Q: What is the target, and where does the antibody sit on it?

A: The target is an acylphosphatase from Bacillales. The antibody Fv sits against two helical stretches and an adjoining loop. All structures and binding effects here are predicted by computation, not measured in a laboratory.

Q: Here is the target sequence: MEKNEVAHVIVSGRVQGVGFRYHTQFLANQLHIRGWVRNNDDGSVEVMAEGEQKAMEKFIAGLKKGPSRFAKVTDVYIEYLPNQEHFKDFRVLY

And here is the starting Fv: VH: QVQLVQSGAEVKKPGASVKVSCKASGYTDDFLTIHWVRQAPGQGLEWMGYIFPVVDLTKYNEKFRGKATMTSDTSASTAYMELSSLRSDDTAVYYCARLDVPTLSLDYWGQGTTVTVSS VL: DIVMTQSPSTLSASVGDRVTITCKASQDLSKYRAWYQQKPGKAPKLLISDTTKLQSGVPSRFSGSGSGTEFTLTISSLQPDDFATYFCQQADYSRWTFGQGTKLEIK

Here is the predicted structure of the unmutated complex.
């Protein structure tokens, strides 16, 4: 049985107000990653992602590079979680 | 301002291949997603697929899987679309267009490349 | 797969007329609805995105509306420059589907 990975990701840098959340949702949908993305009060972007290992690797690589042309990513914190979340889609949270 | 400039018209014989280029200028970055759209003579617009070079992602309309191959050269800000095993019904104008991610619409278009396949 | 049907296929109208072009989808759509204008020998030009958002440089006589499976393009007072072919498009479900087009001709 194929195992989904679940990752909690915090992206720092110039990542708010630059279309980062929309590009993250686009990337997730193309890779069949489920979860959500939101802006945190400290200026970071927070992501919960669930999907297959290879898709997750591509998704995280895209986040590190900055999926928006106006974003500048300076740091990415990643924590893999042991439990499945069973997200049904990928949403932008406000 | 983004501009997309495509390679010139091509006349090909059946069985040949053709590679159309689409060079982006203006505001270019690694995140440019380029769509390809076909328009046969007197017909409507037909989505062929896209390339998203940041993560080496391509997606094809199933109709064009195996017929079209989309690649890019990010250092040259250029996307490519190659058609193989050309047939007369591949005669069309081929457009590249940029994806506007927030709206998922195609906001900048190349001028089009006419490919004519005739014996 | 989503099927997009435009109506009418051809529309004859006079300068000053109010015209409406309709697009119907085989499934409910979200906001990702667009309209394009194409003149002979030219690339399509985006007029409206997100169902109702007018693109920069597009005259205010153009408007879009709709929800669910049906959406429309309206030209409130037709001008000579508006005679062209119009295409609707949806982009839900990671697929980009165009309608078959509506040719707007001078009467």
């Amino acid at each position: 049985m194929e195992k989904n990975e679940v990752a909690h990701v915090i992206v720092s840098g110039r990542v708010q107000g630059v279309g980062f959340r929309y590009h993250t949702q686009f990337l997730a949908n193309q890779l069949h990653i489920r979860g959500w993305v939101r802006n945190n009060d400290d200026g970071s972007v927070e992501v919960m992602a669930e999907g297959e290992q290879k898709a997750m690797e591509k998704f995280i690589a895209g986040l590190k590079k900055g999926p928006s042309r106006f974003a500048k990513v300076t740091d990415v914190y990643i924590e893999y979680l042991p439990n499945q979340e069973h997200f049904k889609d990928f949403r932008v949270l406000y | 301002q983004v501009q997309l400039v495509q390679s010139g018209a091509e006349v090909k014989k059946p069985g040949a291949s053709v590679k159309v280029s689409c060079k982006a200028s203006g505001y270019t970055d690694d995140f440019l997603t380029i769509h390809w759209v076909r328009q046969a003579p007197g017909q409507g617009l037909e989505w062929m697929g896209y390339i998203f070079p940041v993560v080496d992602l391509t997606k094809y309309n199933e109709k064009f899987r195996g017929k079209a191959t989309m690649t890019s050269d990010t250092s040259a800000s250029t996307a490519y679309m190659e058609l193989s095993s050309l047939r007369s019904d591949d005669t069309a104008v081929y457009y590249c267009a940029r994806l506007d991610v927030p709206t998922l619409s195609l906001d900048y278009w190349g001028q089009g490349t006419t490919v004519t396949v005739s014996s | 797969d989503i099927v997009m049907t435009q109506s009418p296929s051809t529309l004859s109208a006079s300068v000053g007329d109010r015209v409406t072009i309709t697009c119907k989808a085989s499934q409910d759509l979200s906001k990702y609805r667009a309209w394009y204008q194409q003149k002979p020998g030219k690339a399509p030009k985006l007029l409206i995105s997100d169902t109702t958002k007018l693109q920069s440089g597009v005259p205010s006589r153009f408007s879009g509306s709709g929800s669910g499976t049906e959406f429309t393009l309206t030209i409130s007072s037709l001008q000579p420059d508006d005679f062209a072919t119009y295409f609707c498009q949806q982009a839900d479900y990671s697929r980009w589907t165009f309608g078959q087009g509506t040719k707007l001709e001078i009467k």

Which residues meet at the outset?

A: Numbering runs sequentially along each chain, and antibody residues are marked heavy or light. Target F26 is surrounded by heavy F52, L99, V101 and L104 and light W96. Heavy Y50 hydrogen-bonds to target Q30, and heavy F31 lies along target K65 to S68.

Q: Heavy L104, in CDR-H3, rests against target F26. What does L104P do?

A: The modelled interface deteriorates sharply, and the starting design is kept. No reliable pose emerges, so there are no new contacts to read. Proline may distort the loop while also removing leucine's greasy surface from beside the ring.

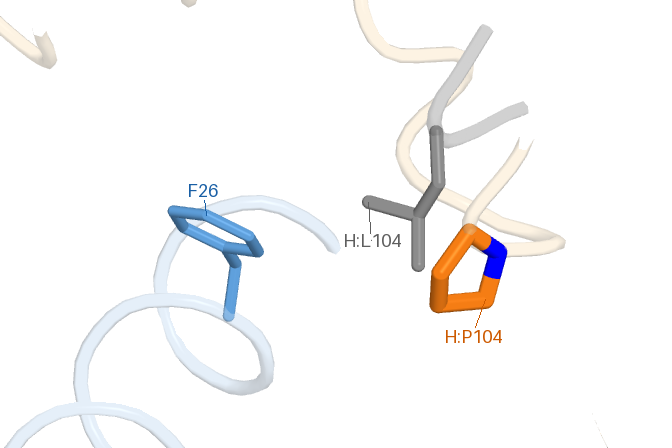
Heavy L104P beside target F26, with the old side chain in gray, the new one in orange and the target in blue. Throughout, dashed lines are the polar contacts of just the one model drawn; some don't hold up in repeat predictions, and the text doesn't count them.

Q: Heavy T33, in CDR-H1, only grazes target F26. How does T33V fare?

A: The modelled interface improves, making this the best design so far. Valine sits against F26, though heavy F31 loses contact with target K65 and G66. Replacing a hydroxyl with a methyl probably suits the nonpolar ring.

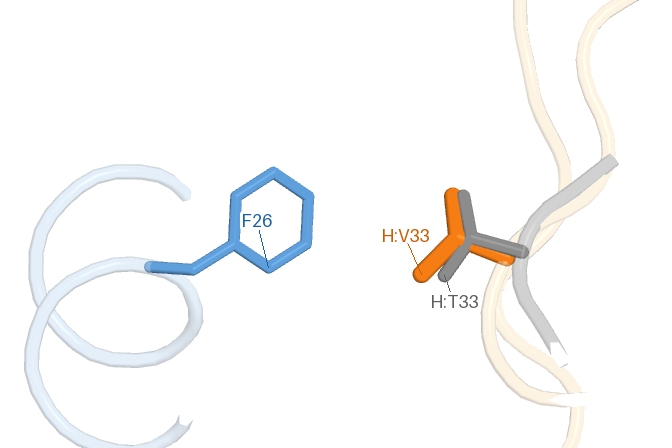
Heavy T33V beside target F26.

Q: Heavy D30, in the same loop, has no consistent contact with the target. What about D30N?

A: The modelled interface holds about level, so the mutation is set aside. The pose shifts, and the asparagine hydrogen-bonds to the backbone of target K65 and G66, while its own backbone bonds with target P67. Neighbouring heavy residues gain loop contacts too. These additions do not explain the flat result.

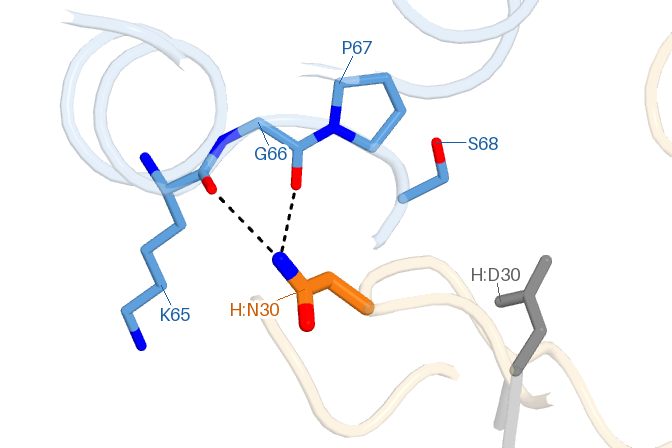
Heavy D30N with target K65, G66, P67 and S68, the old binder laid onto the new pose.

Q: Heavy V33 touches target F26, while light K53, in CDR-L2, has no regular partner on the target. What happens with heavy V33Y plus light K53R?

A: Together they improve the modelled interface, and both carry forward. The tyrosine stays against F26, and the arginine makes no lasting contact. Heavy Y27 now reaches target R69 and heavy V55 meets target K58 and A61, while heavy F52 leaves F26. Ring-against-ring packing is a plausible reason, but neither mutation is tested alone.

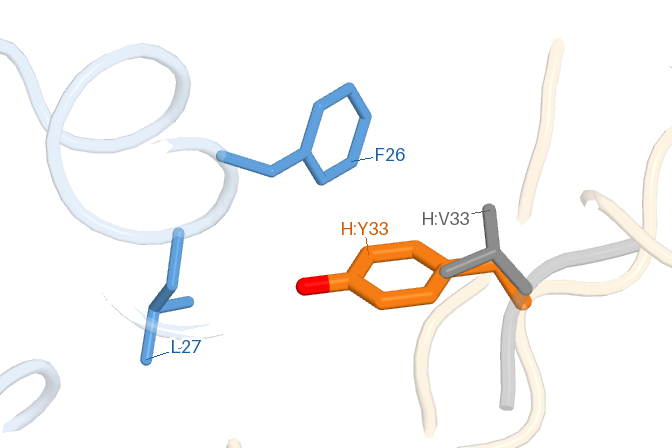
Heavy V33Y with target F26 and L27.

Q: Heavy Y27, in CDR-H1, lies against target R69. What comes of Y27H?

A: There is little change in the modelled interface, and tyrosine stays. Histidine touches the same arginine, which suggests that either flat ring can serve.

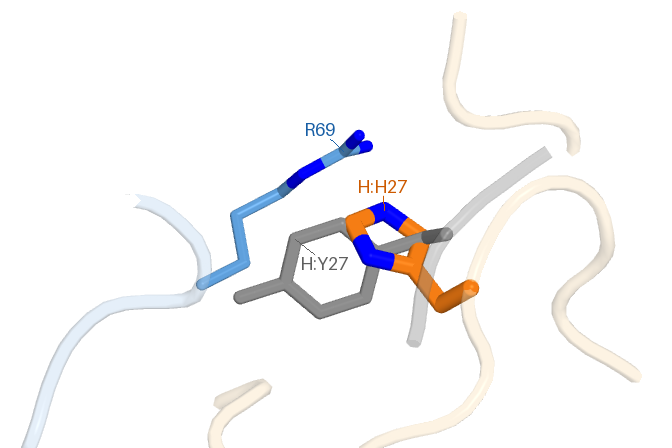
Heavy Y27H beside target R69.

Q: At this point heavy D30 brushes target R69, and heavy F31 contacts target K65. What do D30N and F31Y do together?

A: The modelled interface improves, and this variant becomes the best design so far. Heavy N30 hydrogen-bonds to the backbone of target K65, G66 and S68. Heavy Y31 nestles among target H23, L27, G62, G66 and P67 and hydrogen-bonds to the G62 backbone. Both new residues form backbone-to-backbone bonds with target P67, and heavy Y27 and T28 gain backbone bonds to target R69.

Tyrosine seems suited to this spot, offering a ring for packing and a hydroxyl for exposed backbone. The earlier neutral result for D30N hints that F31Y matters, but that was in a different background, and the two may cooperate.

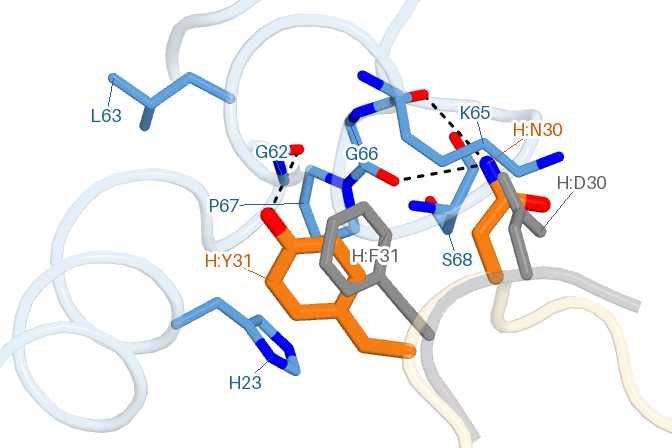
Heavy F31Y and D30N with target H23, G62, L63 and K65 to S68.

Q: Heavy T28, also in CDR-H1, shares a backbone hydrogen bond with target R69 and touches target F70. How does T28V turn out?

A: It improves the modelled interface and is kept. The valine has no persistent target contact. Heavy Y27 trades its backbone bond to R69 for packing, heavy D29 settles against target S68, and heavy N30 loses its packing with target P67. The contacts offer no clear reason, though the loop may sit more comfortably.

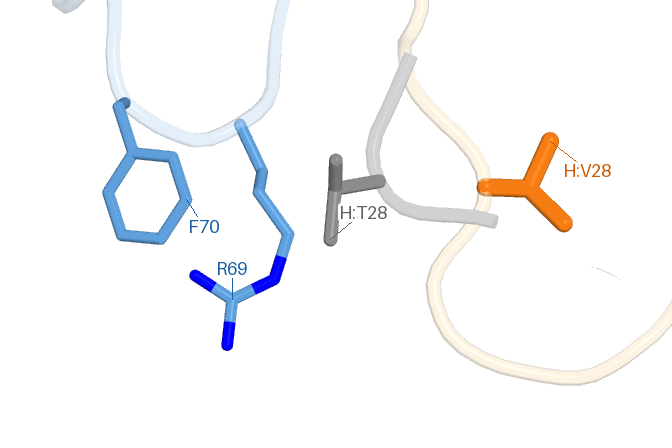
Heavy T28V with target R69 and F70.

Q: Heavy N30 hydrogen-bonds along the target backbone from K65 to S68. What is the effect of N30P?

A: The modelled interface is essentially unchanged, so asparagine remains. Proline gives up those bonds but fits against target K65, P67 and S68, and heavy D29 gains a bond to the backbone of target R69. The asparagine's bonds therefore look replaceable, perhaps by packing and a stiffer loop.

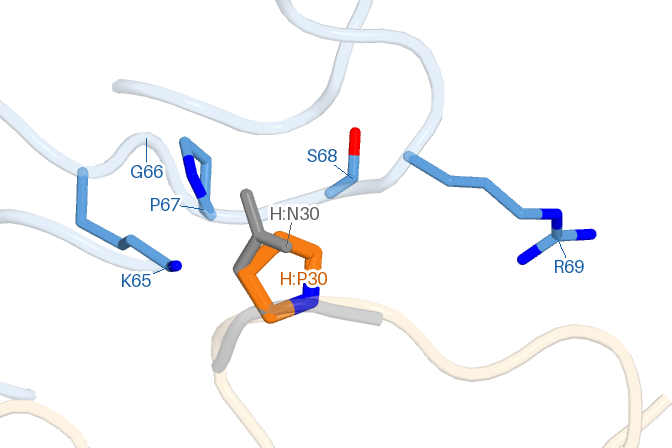
Heavy N30P with target K65 to R69.

Q: Over in CDR-H2, heavy L57 leans on target Q30 and L31. What about L57Q?

A: This variant is dropped, because the modelled interface deteriorates greatly. Glutamine only skims target Q30, L31 and K58. Heavy K59 loses its hydrogen bond to Q30 and light Y93 loses target Q25, although light S94 gains a bond to Q30. This patch of helix probably needs leucine's nonpolar surface, which an amide replaces poorly.

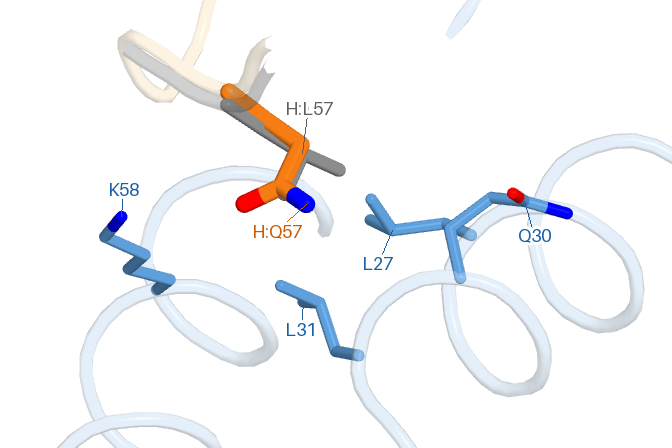
Heavy L57Q with target L27, Q30, L31 and K58.

Q: Heavy Y50 touches and hydrogen-bonds to target Q30, and heavy F52 contacts target L27. What follows from Y50T with F52V?

A: The modelled interface deteriorates, and neither is kept. Threonine makes no stable contact, and valine touches target F26 instead of L27. A few contacts appear elsewhere, but heavy N30 loses target K65 and heavy Y27 loses target R69. The smaller side chains likely cover the helix less well, though their effects cannot be separated.

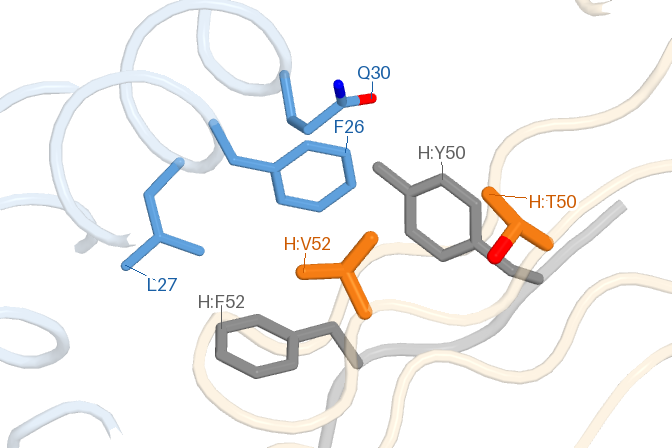
Heavy F52V and Y50T with target F26, L27 and Q30.

Q: Heavy Y50 and K59 both hydrogen-bond to target Q30. How does Y50F with K59Y compare?

A: Here the modelled interface deteriorates severely, so the original pair stays. Phenylalanine lies against target F26 and Q30 but lacks the bonding hydroxyl, and the new tyrosine hardly reaches Q30. Heavy N30 and Y31 each lose a contact as well. Depriving the Q30 amide of both partners is a likely cause, with each mutation's share unknown.

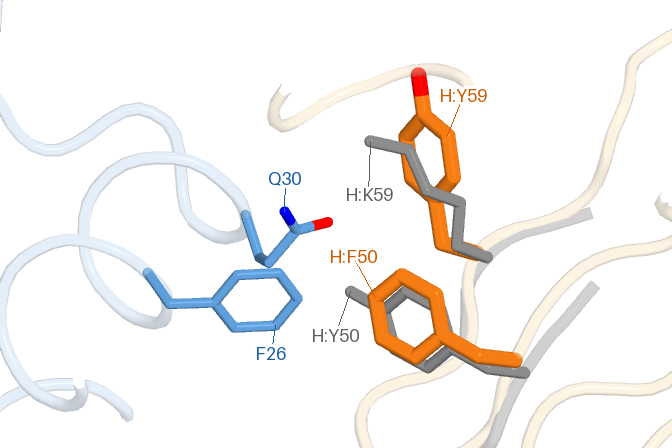
Heavy Y50F and K59Y with target F26 and Q30.

Q: Heavy Y33 sits against target F26, and heavy V54 against target K65. What do Y33W and V54Y bring?

A: The modelled interface deteriorates by a wide margin, and both are discarded. Tryptophan spreads across target F26, L27 and Q30, and the tyrosine still touches K65. However, heavy N30 loses its bonds to target K65 and P67, and heavy K59 its bond to Q30. Extra bulk at either position may push neighbours out of place.

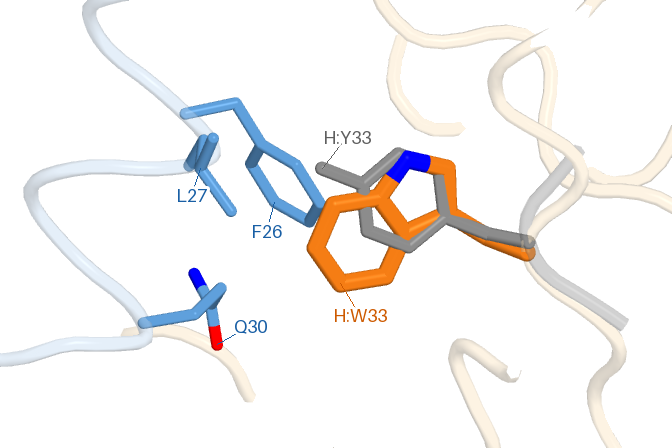
Heavy Y33W with target F26, L27 and Q30.

Q: Back in CDR-H1, heavy D29 rests on target S68. What does D29N do?

A: It makes the modelled interface deteriorate steeply, and aspartate is retained. Asparagine only brushes target P67 and S68, and light Y93 loses target Q25 and F26. Since the side chains are similar in size, the negative charge may matter, possibly through attraction to nearby target R69, though no salt bridge is seen.

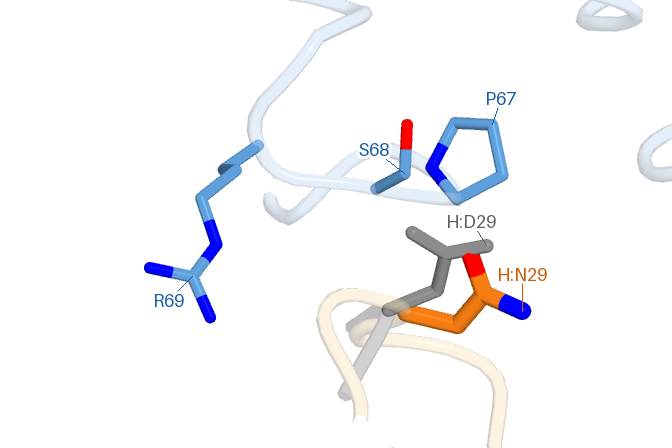
Heavy D29N with target P67, S68 and R69.

Q: And heavy D29G, starting from that same contact with target S68?

A: Again the modelled interface deteriorates strongly, leaving aspartate in place. Glycine scarcely meets target P67 and S68, and heavy N30, heavy K59 and light Y93 each lose a hydrogen bond. Added flexibility could contribute, but loss of charge is what both replacements share.

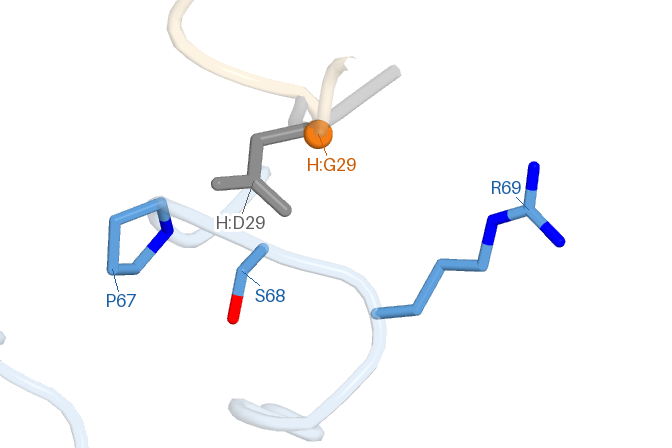
Heavy D29G with target P67, S68 and R69.

Q: Heavy N30 bonds to the target backbone from K65 to S68, and heavy V55, in CDR-H2, touches target K58 and A61. What about N30H with V55Y?

A: The modelled interface deteriorates drastically, and the variant is not kept. The pose is too uncertain to assign contacts. Tyrosine may crowd the helix, or histidine may fit the loop poorly, but neither can be singled out.

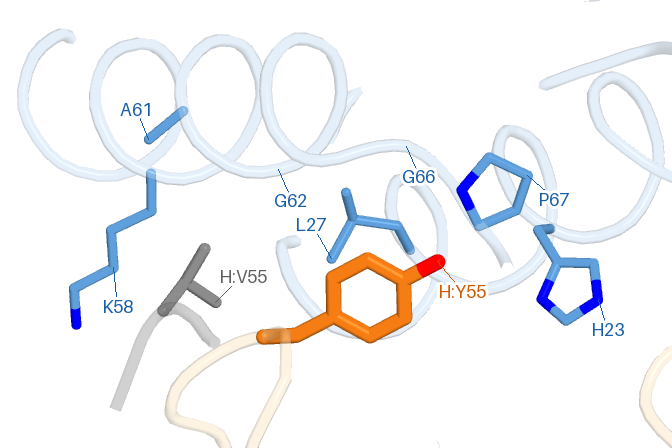
Heavy V55Y with target H23, L27, K58, A61, G62, G66 and P67.

Q: Which design is best overall?

A: It carries heavy T28V, D30N, F31Y and T33Y, the last reached through valine, plus light K53R. Its modelled interface is confidently predicted and greatly improved over the start. Its sequence is: VH: QVQLVQSGAEVKKPGASVKVSCKASGYVDNYLYIHWVRQAPGQGLEWMGYIFPVVDLTKYNEKFRGKATMTSDTSASTAYMELSSLRSDDTAVYYCARLDVPTLSLDYWGQGTTVTVSS VL: DIVMTQSPSTLSASVGDRVTITCKASQDLSKYRAWYQQKPGKAPKLLISDTTRLQSGVPSRFSGSGSGTEFTLTISSLQPDDFATYFCQQADYSRWTFGQGTKLEIK

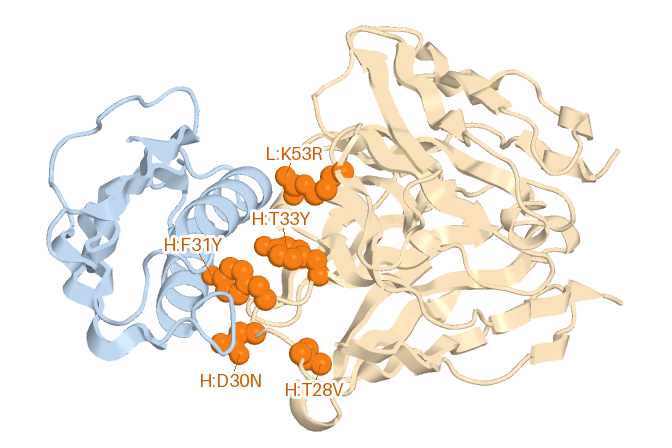
The whole final complex, with the target in pale blue, the binder in pale orange and side chains that differ from the start as orange spheres.

Q: So what does this target want from a binder?

A: The predictions favor a nonpolar and aromatic enclosure for target F26, supplied by heavy Y33, L99, V101 and L104 and light Y93 and W96. Along the same helix, they favor heavy F52 against target L27, heavy L57 against target L31, and hydrogen-bond partners for target Q30 at heavy 50 and 59.

For the other helix and its loop, they favor compact valines at heavy 54 and 55, aspartate at heavy 29, and a tyrosine at heavy 31 that both packs and bonds to backbone. Heavy 30 accepts asparagine or proline, heavy 27 accepts tyrosine or histidine, and valine is preferred to threonine at heavy 28.

They disfavor proline at heavy 104, glutamine at heavy 57 and removing the aspartate at heavy 29. Judging from paired mutations only, they also disfavor shrinking heavy 50 and 52, stripping target Q30 of its partners, and adding bulk around heavy 33, 54 and 55.